A lone tryptophan marked the helical face chosen on this target, a RelE/ParE family toxin of a type II toxin-antitoxin system from Verrucomicrobiota. Nonpolar residues lay on one side of it and a run of acidic ones on the other. All structures and verdicts on binding were computed, and none was checked by experiment.

Target sequence: MSRTLLYHSAIQREIRGILNYYEDISEQLADDFWDELTSAFDYARRFPFLHHFDPSGRRRCNLKRFPYHFLFLVTDLEIKVTVVRHNSRNPDYGALRR

Starting antibody Fv, numbered sequentially along each chain: VH: EVQLQQSGAELVKPGASVKLSCTASGFPISLRPMHWVKQRPEQGLEWIGRIHTFKGETKYDPKFQGKATITADTSSNTAYLQLSSLTSEDTAVYYCARLARIGYWGQGTTLTVSS VL: DIVLTQSQKFMSTSVGDRVSVTCKASQNVGNLLAWYQQKPGQSPKALIYSASNRNSGVPDRFTGSGSGTDFTLTISNVQSEDLAEYFCQQNYSSLYTFGGGTKLEIK

This is the structural model for those sequences.
Amino acid sequence: MSRTLLYHSAIQREIRGILNYYEDISEQLADDFWDELTSAFDYARRFPFLHHFDPSGRRRCNLKRFPYHFLFLVTDLEIKVTVVRHNSRNPDYGALRR
Amino acid sequence: EVQLQQSGAELVKPGASVKLSCTASGFPISLRPMHWVKQRPEQGLEWIGRIHTFKGETKYDPKFQGKATITADTSSNTAYLQLSSLTSEDTAVYYCARLARIGYWGQGTTLTVSS
Amino acid sequence: DIVLTQSQKFMSTSVGDRVSVTCKASQNVGNLLAWYQQKPGQSPKALIYSASNRNSGVPDRFTGSGSGTDFTLTISNVQSEDLAEYFCQQNYSSLYTFGGGTKLEIK
């Protein structure tokens, strides 16, 4: 059984902001970020327990090519992405979202 | 999973206009551009243009400026291709697509322009 | 517009053969070239991105190579299901273009 992938309502806005940044550089770079992020979401859905905990207690996935990570919650039935943020962002930003 | 579902086949007369639709699921169309591609038998694929809904920008191949108008409705997650002043040269299959590393294509819409 | 030329419109081959489809760009596009496969009656399917990287699920008998202006899609050990038309496409320019296509027939 696979878990359902869910997103906090803030995720679309956070992703849009990052895409604006990369789109201003080049369309190719924005495509690369989006492809890596969505692949990482799917990897987290399929293998959530291979992901280490952030100090906030949430599971964390770092992107490889891009200086961003996301945090997520895992239940028996669901994976919920709660924040997508820059690696240098205040670690409290979005950390308590449910 | 990303899916692009296109509107059904159209039979129209020369001189008319038509508006084709493409509804996305699996991602909001506001996040990345939506592209339109024309295919005639024996003539391959022709890029028409793309819309970036967040920026409110469209780009067209010069061959389609004045012929094609690409629009979108983000609330219904749907992109549109309007073709005007139809001639027999517009008879083709039209695809919506995401033309990135991981590309997704709609099933195509057949447009026939016939007197 | 950047013109992509696929000089062979038709190619004929046999199961087990090795065949190469070429694409020449009118200007340097770096490695920003993709290959698509379109089987009869189907939508195009992405095979290769960035000149040489296979998309997920694409058999390793499909190999992309080249950079700059000269690009090649090589199909080794051709199978009957490889009957298709193959297109190159560039996204170096904001005005995307496709090659004219190469129809592969299998005897």

At the outset, heavy-chain Leu31 and Arg32 lay against the target's Leu19 and Trp34, and Arg32 formed salt bridges to its Glu23, Glu27 and Asp31. Heavy-chain CDR3 reached target Asp35, while the light chain touched Gln28.

The first design, with aspartate in place of heavy-chain Phe54 and serine in place of heavy-chain Ala100, was predicted to improve binding. In CDR2, the phenylalanine had only packed against target Arg16, whereas aspartate also paired with its charge. In CDR3, serine kept alanine's contact with target Asp31 and added a hydrogen bond to Asp35. Either could have helped, and both entered the running best.

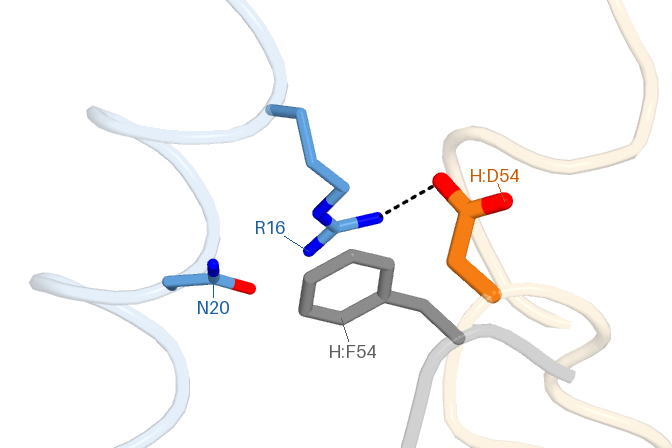
Aspartate in place of heavy-chain Phe54 near target Arg16 and Asn20, with the old side chain gray, the new one orange and target residues blue. Dashes in these pictures mark polar contacts in a single prediction; the text counts only contacts that most of the models share.

Tryptophan in place of heavy-chain Gly26, lysine in place of heavy-chain Arg32 and leucine in place of light-chain Asn91 together gave a large predicted loss. The complex could not be modelled reliably. Lysine may have been unable to reproduce arginine's three salt bridges, but the three mutations were not separated.

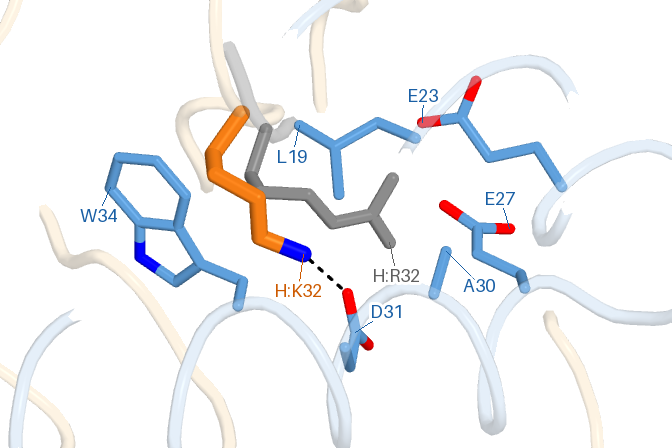
Lysine in place of heavy-chain Arg32, with target Leu19, Glu23, Glu27, Asp31 and Trp34.

Asparagine in place of heavy-chain Ser100 was inferior by the score. It still hydrogen-bonded to target Asp35, but heavy-chain Ile102 lost its packing and backbone hydrogen bond there. The larger side chain probably disturbed the loop.

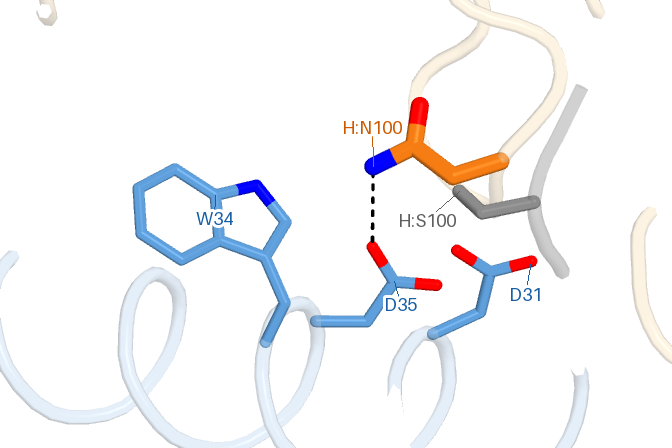
Asparagine in place of heavy-chain Ser100, with target Asp31, Trp34 and Asp35.

The calculation strongly disfavored phenylalanine in place of both heavy-chain His52 and Leu99, combined with valine in place of light-chain Asn91. Phe52 packed on target Glu23 but could not form histidine's hydrogen bond, and the bond from position 91 to target Gln28 disappeared. Heavy-chain Arg32 also lost its salt bridge to Glu27. Nonpolar groups seemed a poor match for this polar stretch.

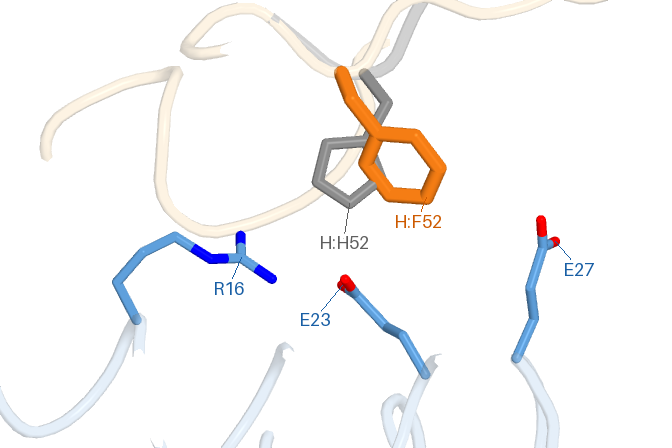
Phenylalanine in place of heavy-chain His52, with target Arg16, Glu23 and Glu27.

Phenylalanine in place of heavy-chain Pro28 brought a predicted gain. Proline in this CDR1 position had only grazed target Gln12, while the ring packed on both Gln12 and Tyr7. The added buried surface apparently outweighed a lost backbone hydrogen bond between heavy-chain Ser30 and target Arg16. This became the running best.

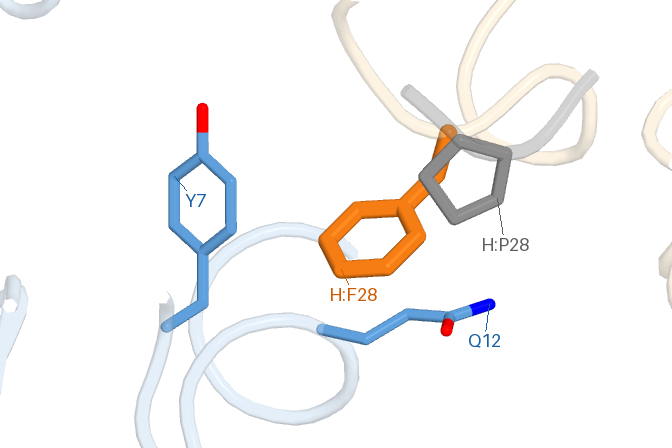
Phenylalanine in place of heavy-chain Pro28, with target Tyr7 and Gln12.

Asparagine in place of heavy-chain His52, with methionine in place of heavy-chain Ile102, was predicted to impair binding severely. Position 52 made only faint contacts before and after. Methionine packed on target Trp34 but gave up isoleucine's packing and backbone hydrogen bond at Asp35, which may have unseated CDR3.

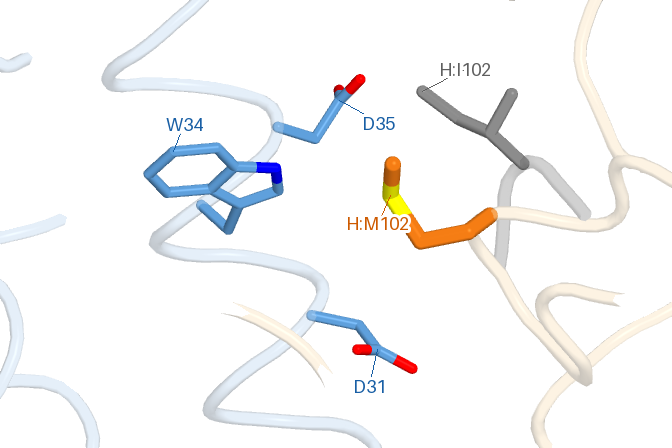
Methionine in place of heavy-chain Ile102 near target Asp31, Trp34 and Asp35, with the old binder overlaid on the new pose.

Alanine in place of heavy-chain Ser100, a reversion, was disfavored by the calculation. Serine's contacts with target Asp31 and Asp35 vanished, as did the backbone hydrogen bonds from heavy-chain Arg101 and Ile102 to Asp35. This isolated a benefit of serine, whose hydroxyl plausibly helped position the loop.

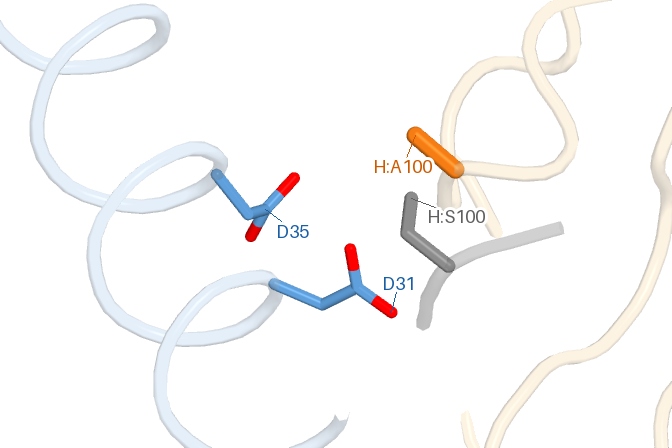
Alanine in place of heavy-chain Ser100, with target Asp31 and Asp35.

A large predicted loss followed tyrosine in place of heavy-chain Asp54 and phenylalanine in place of heavy-chain Leu99. Tyrosine packed on target Arg16 and Asn20 without the salt bridge, and Phe99 made no stable contact. Heavy-chain Phe28 also left target Tyr7, so the added bulk may have shifted the binder.

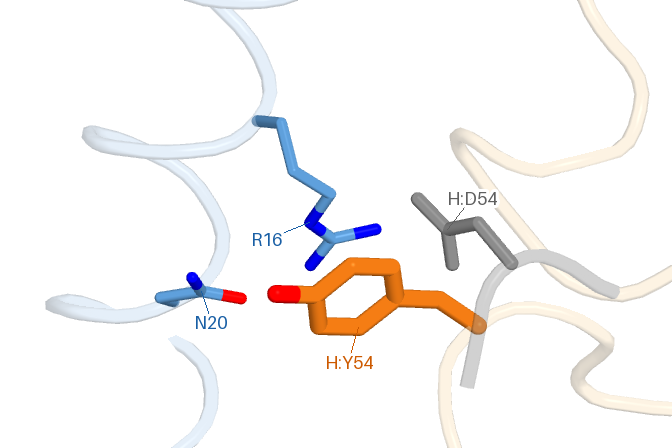
Tyrosine in place of heavy-chain Asp54, with target Arg16 and Asn20.

With glutamine in place of heavy-chain Lys55 and histidine in place of heavy-chain Ser100, the design was inferior by the score. Glutamine removed a positive charge near target Arg16 but sacrificed the salt bridge to Glu23. Histidine still bonded to target Asp35, so, as with asparagine, that bond did not guarantee serine's result.

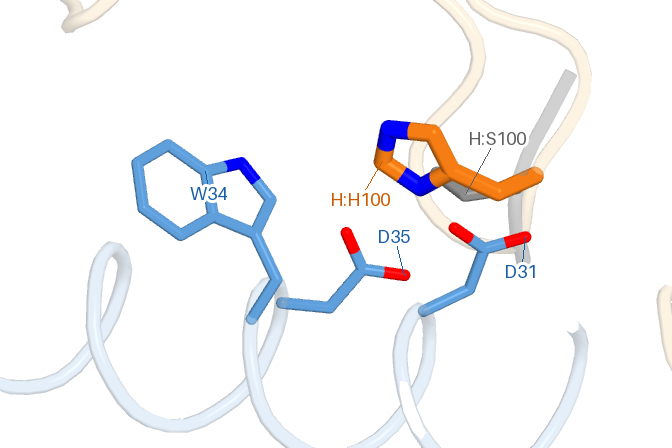
Histidine in place of heavy-chain Ser100, with target Asp31, Trp34 and Asp35.

Glycine in place of heavy-chain Asp54, isoleucine in place of heavy-chain Tyr104 and lysine in place of light-chain Tyr96 left predicted binding essentially unchanged. Neither tyrosine had made much contact. Glycine gave up the salt bridge to target Arg16, while heavy-chain His52 gained a hydrogen bond to Glu23. The bridge was therefore either dispensable or compensated for. The running best stayed as it was.

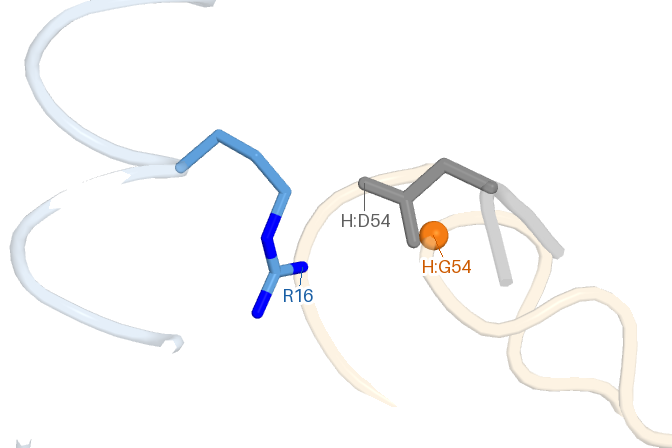
Glycine in place of heavy-chain Asp54, with target Arg16.

Histidine in place of heavy-chain Pro33 was strongly disfavored by the calculation. It packed on and hydrogen-bonded to target Glu27, which proline had scarcely reached. However, heavy-chain Leu31 lost target Leu19, and heavy-chain Ile102 lost its bond to Asp35. Proline may have held CDR1 in a shape worth more than the new contact.

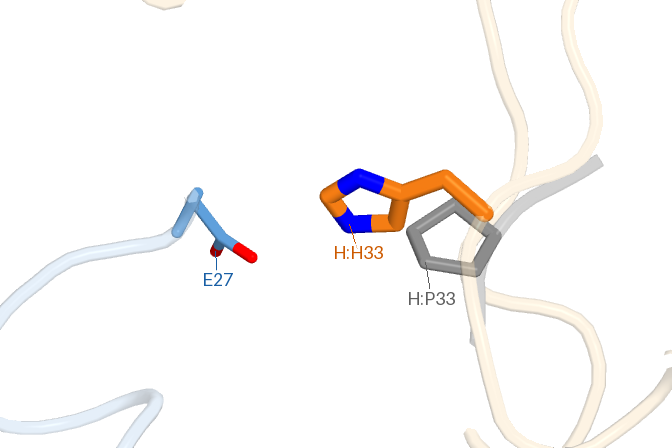
Histidine in place of heavy-chain Pro33, with target Glu27.

Tyrosine in place of heavy-chain Phe27 was far inferior by the score. The ring kept target Trp34 but lost Thr38, and neighboring heavy-chain Phe28 came away from target Tyr7 and Gln12. There was probably little room for an extra hydroxyl in this largely nonpolar patch.

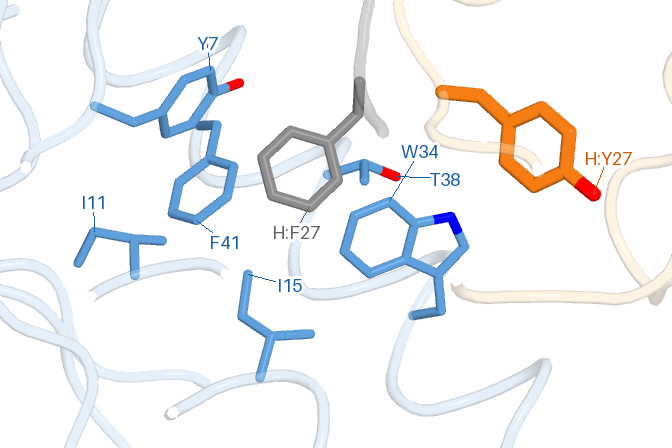
Tyrosine in place of heavy-chain Phe27, with target Tyr7, Ile11, Ile15, Trp34, Thr38 and Phe41.

Serine in place of heavy-chain His52 and tyrosine in place of light-chain Asn91 produced a steep predicted loss. Serine made no lasting contact, and the backbone hydrogen bond from position 91 to target Gln28 was lost. Heavy-chain Arg32 came close to the like charge of target Arg16, suggesting a less comfortable pose.

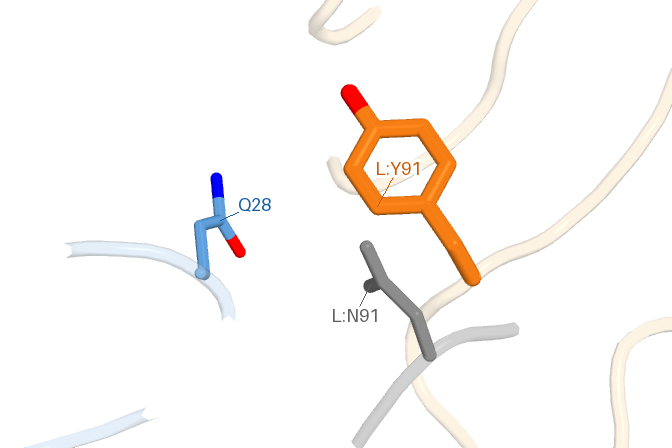
Tyrosine in place of light-chain Asn91, with target Gln28.

The calculation favored isoleucine in place of heavy-chain Phe27, proline in place of heavy-chain Thr53 and asparagine in place of light-chain Leu32. Isoleucine packed on target Tyr7 instead of Trp34 and Thr38, and heavy-chain Phe28 gained target Ile11, Ile15 and Trp34. The smaller residue may have made room for its neighbor's ring, although no mutation was tested alone. Position 53 remained out of contact, and Asn32 kept the packing on target Gln28. All three joined the running best.

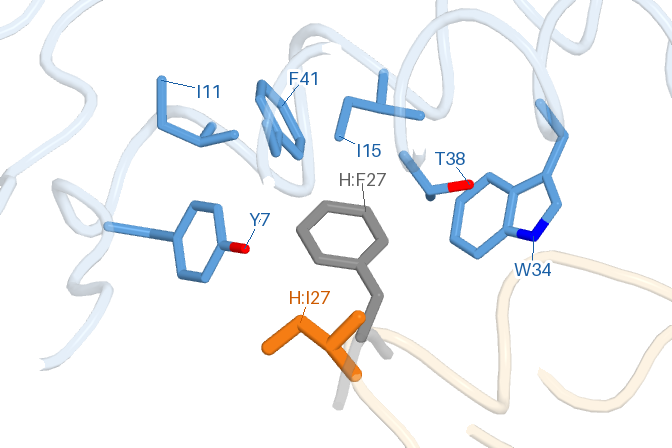
Isoleucine in place of heavy-chain Phe27, with target Tyr7, Ile11, Ile15, Trp34, Thr38 and Phe41.

Phenylalanine in place of both heavy-chain Ile27 and Ser100 was predicted to impair binding greatly. Neither ring found a stable contact, so the packing of these positions on target Tyr7 and Asp31, respectively, was lost without return.

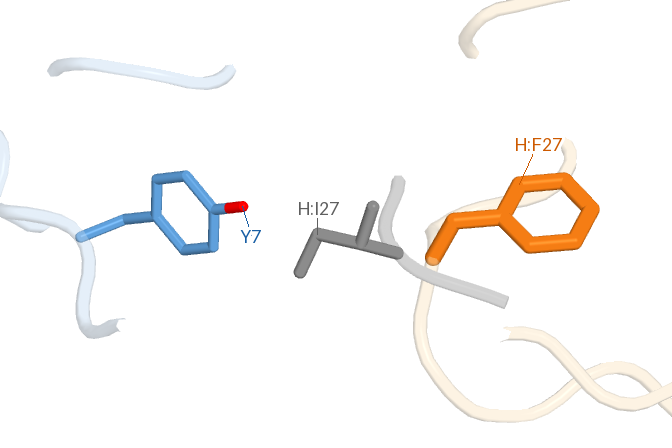
Phenylalanine in place of heavy-chain Ile27, with target Tyr7.

The same two mutations plus aspartate in place of heavy-chain Leu99 were also far inferior by the score. Like leucine, aspartate only brushed target Asp31. Both rings again lacked partners, and heavy-chain Phe28 lost target Tyr7, Ile11 and Ile15.

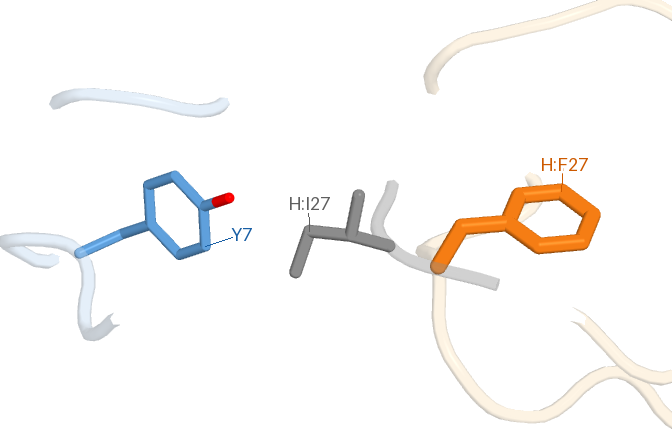
Phenylalanine in place of heavy-chain Ile27, shown beside target Tyr7.

Aspartate in place of heavy-chain Leu99 and phenylalanine in place of heavy-chain Ser100, with Ile27 retained, gave a large predicted loss. Aspartate hydrogen-bonded to target Trp34 but sat near the like charge of Asp35. Phe100 made no steady contact, and heavy-chain Ile27 and Phe28 both left target Tyr7. Phe100 was common to these three designs, making it the likeliest cause, though it was never isolated.

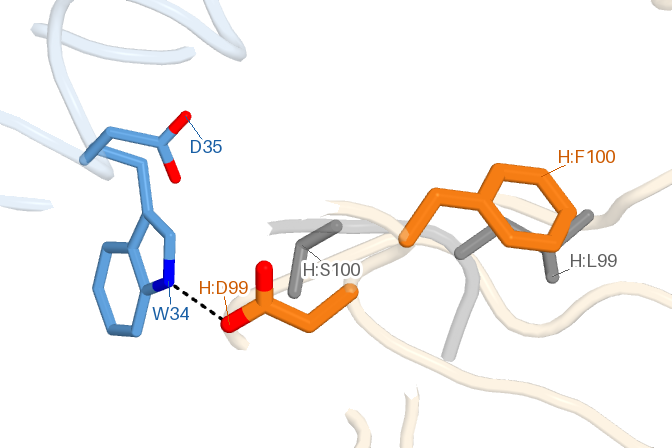
Aspartate and phenylalanine in place of heavy-chain Leu99 and Ser100 near target Trp34 and Asp35, with the old binder overlaid on the new pose.

The best design overall carried heavy-chain Ile27, Phe28, Pro53, Asp54 and Ser100, with light-chain Asn32. It was far superior to the start by the score, and its interface was predicted with moderate confidence.

Final sequences: VH: EVQLQQSGAELVKPGASVKLSCTASGIFISLRPMHWVKQRPEQGLEWIGRIHPDKGETKYDPKFQGKATITADTSSNTAYLQLSSLTSEDTAVYYCARLSRIGYWGQGTTLTVSS VL: DIVLTQSQKFMSTSVGDRVSVTCKASQNVGNNLAWYQQKPGQSPKALIYSASNRNSGVPDRFTGSGSGTDFTLTISNVQSEDLAEYFCQQNYSSLYTFGGGTKLEIK

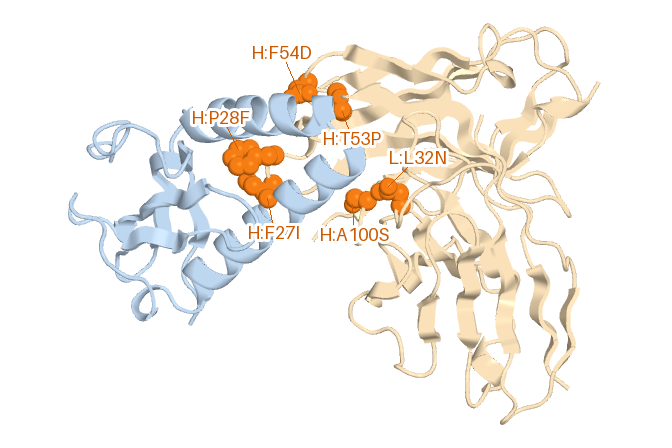
The final complex, with the target pale blue, the binder pale orange and side chains that differ from the start as orange spheres.

The predictions favored an interface built on heavy-chain CDR1. The target's patch of Tyr7, Ile11, Ile15, Leu19 and Trp34 was best covered by an aromatic ring at heavy-chain position 28, flanked by aliphatic residues at 27 and 31. Its Glu23, Glu27 and Asp31 suited positive partners, chiefly heavy-chain Arg32, supported by Arg50, Lys55 and the polar His52. Heavy-chain Asp54 complemented target Arg16 but did not appear essential.

Near target Asp31 and Asp35, small, polar serine did best at heavy-chain position 100, although its hydrogen bond was absent from the final model. The calculation disfavored tyrosine at heavy-chain 27, histidine in place of heavy-chain Pro33 and bulk at heavy-chain 100. It also disfavored every combination that replaced heavy-chain His52, heavy-chain Leu99 or light-chain Asn91, though their individual roles remained unresolved.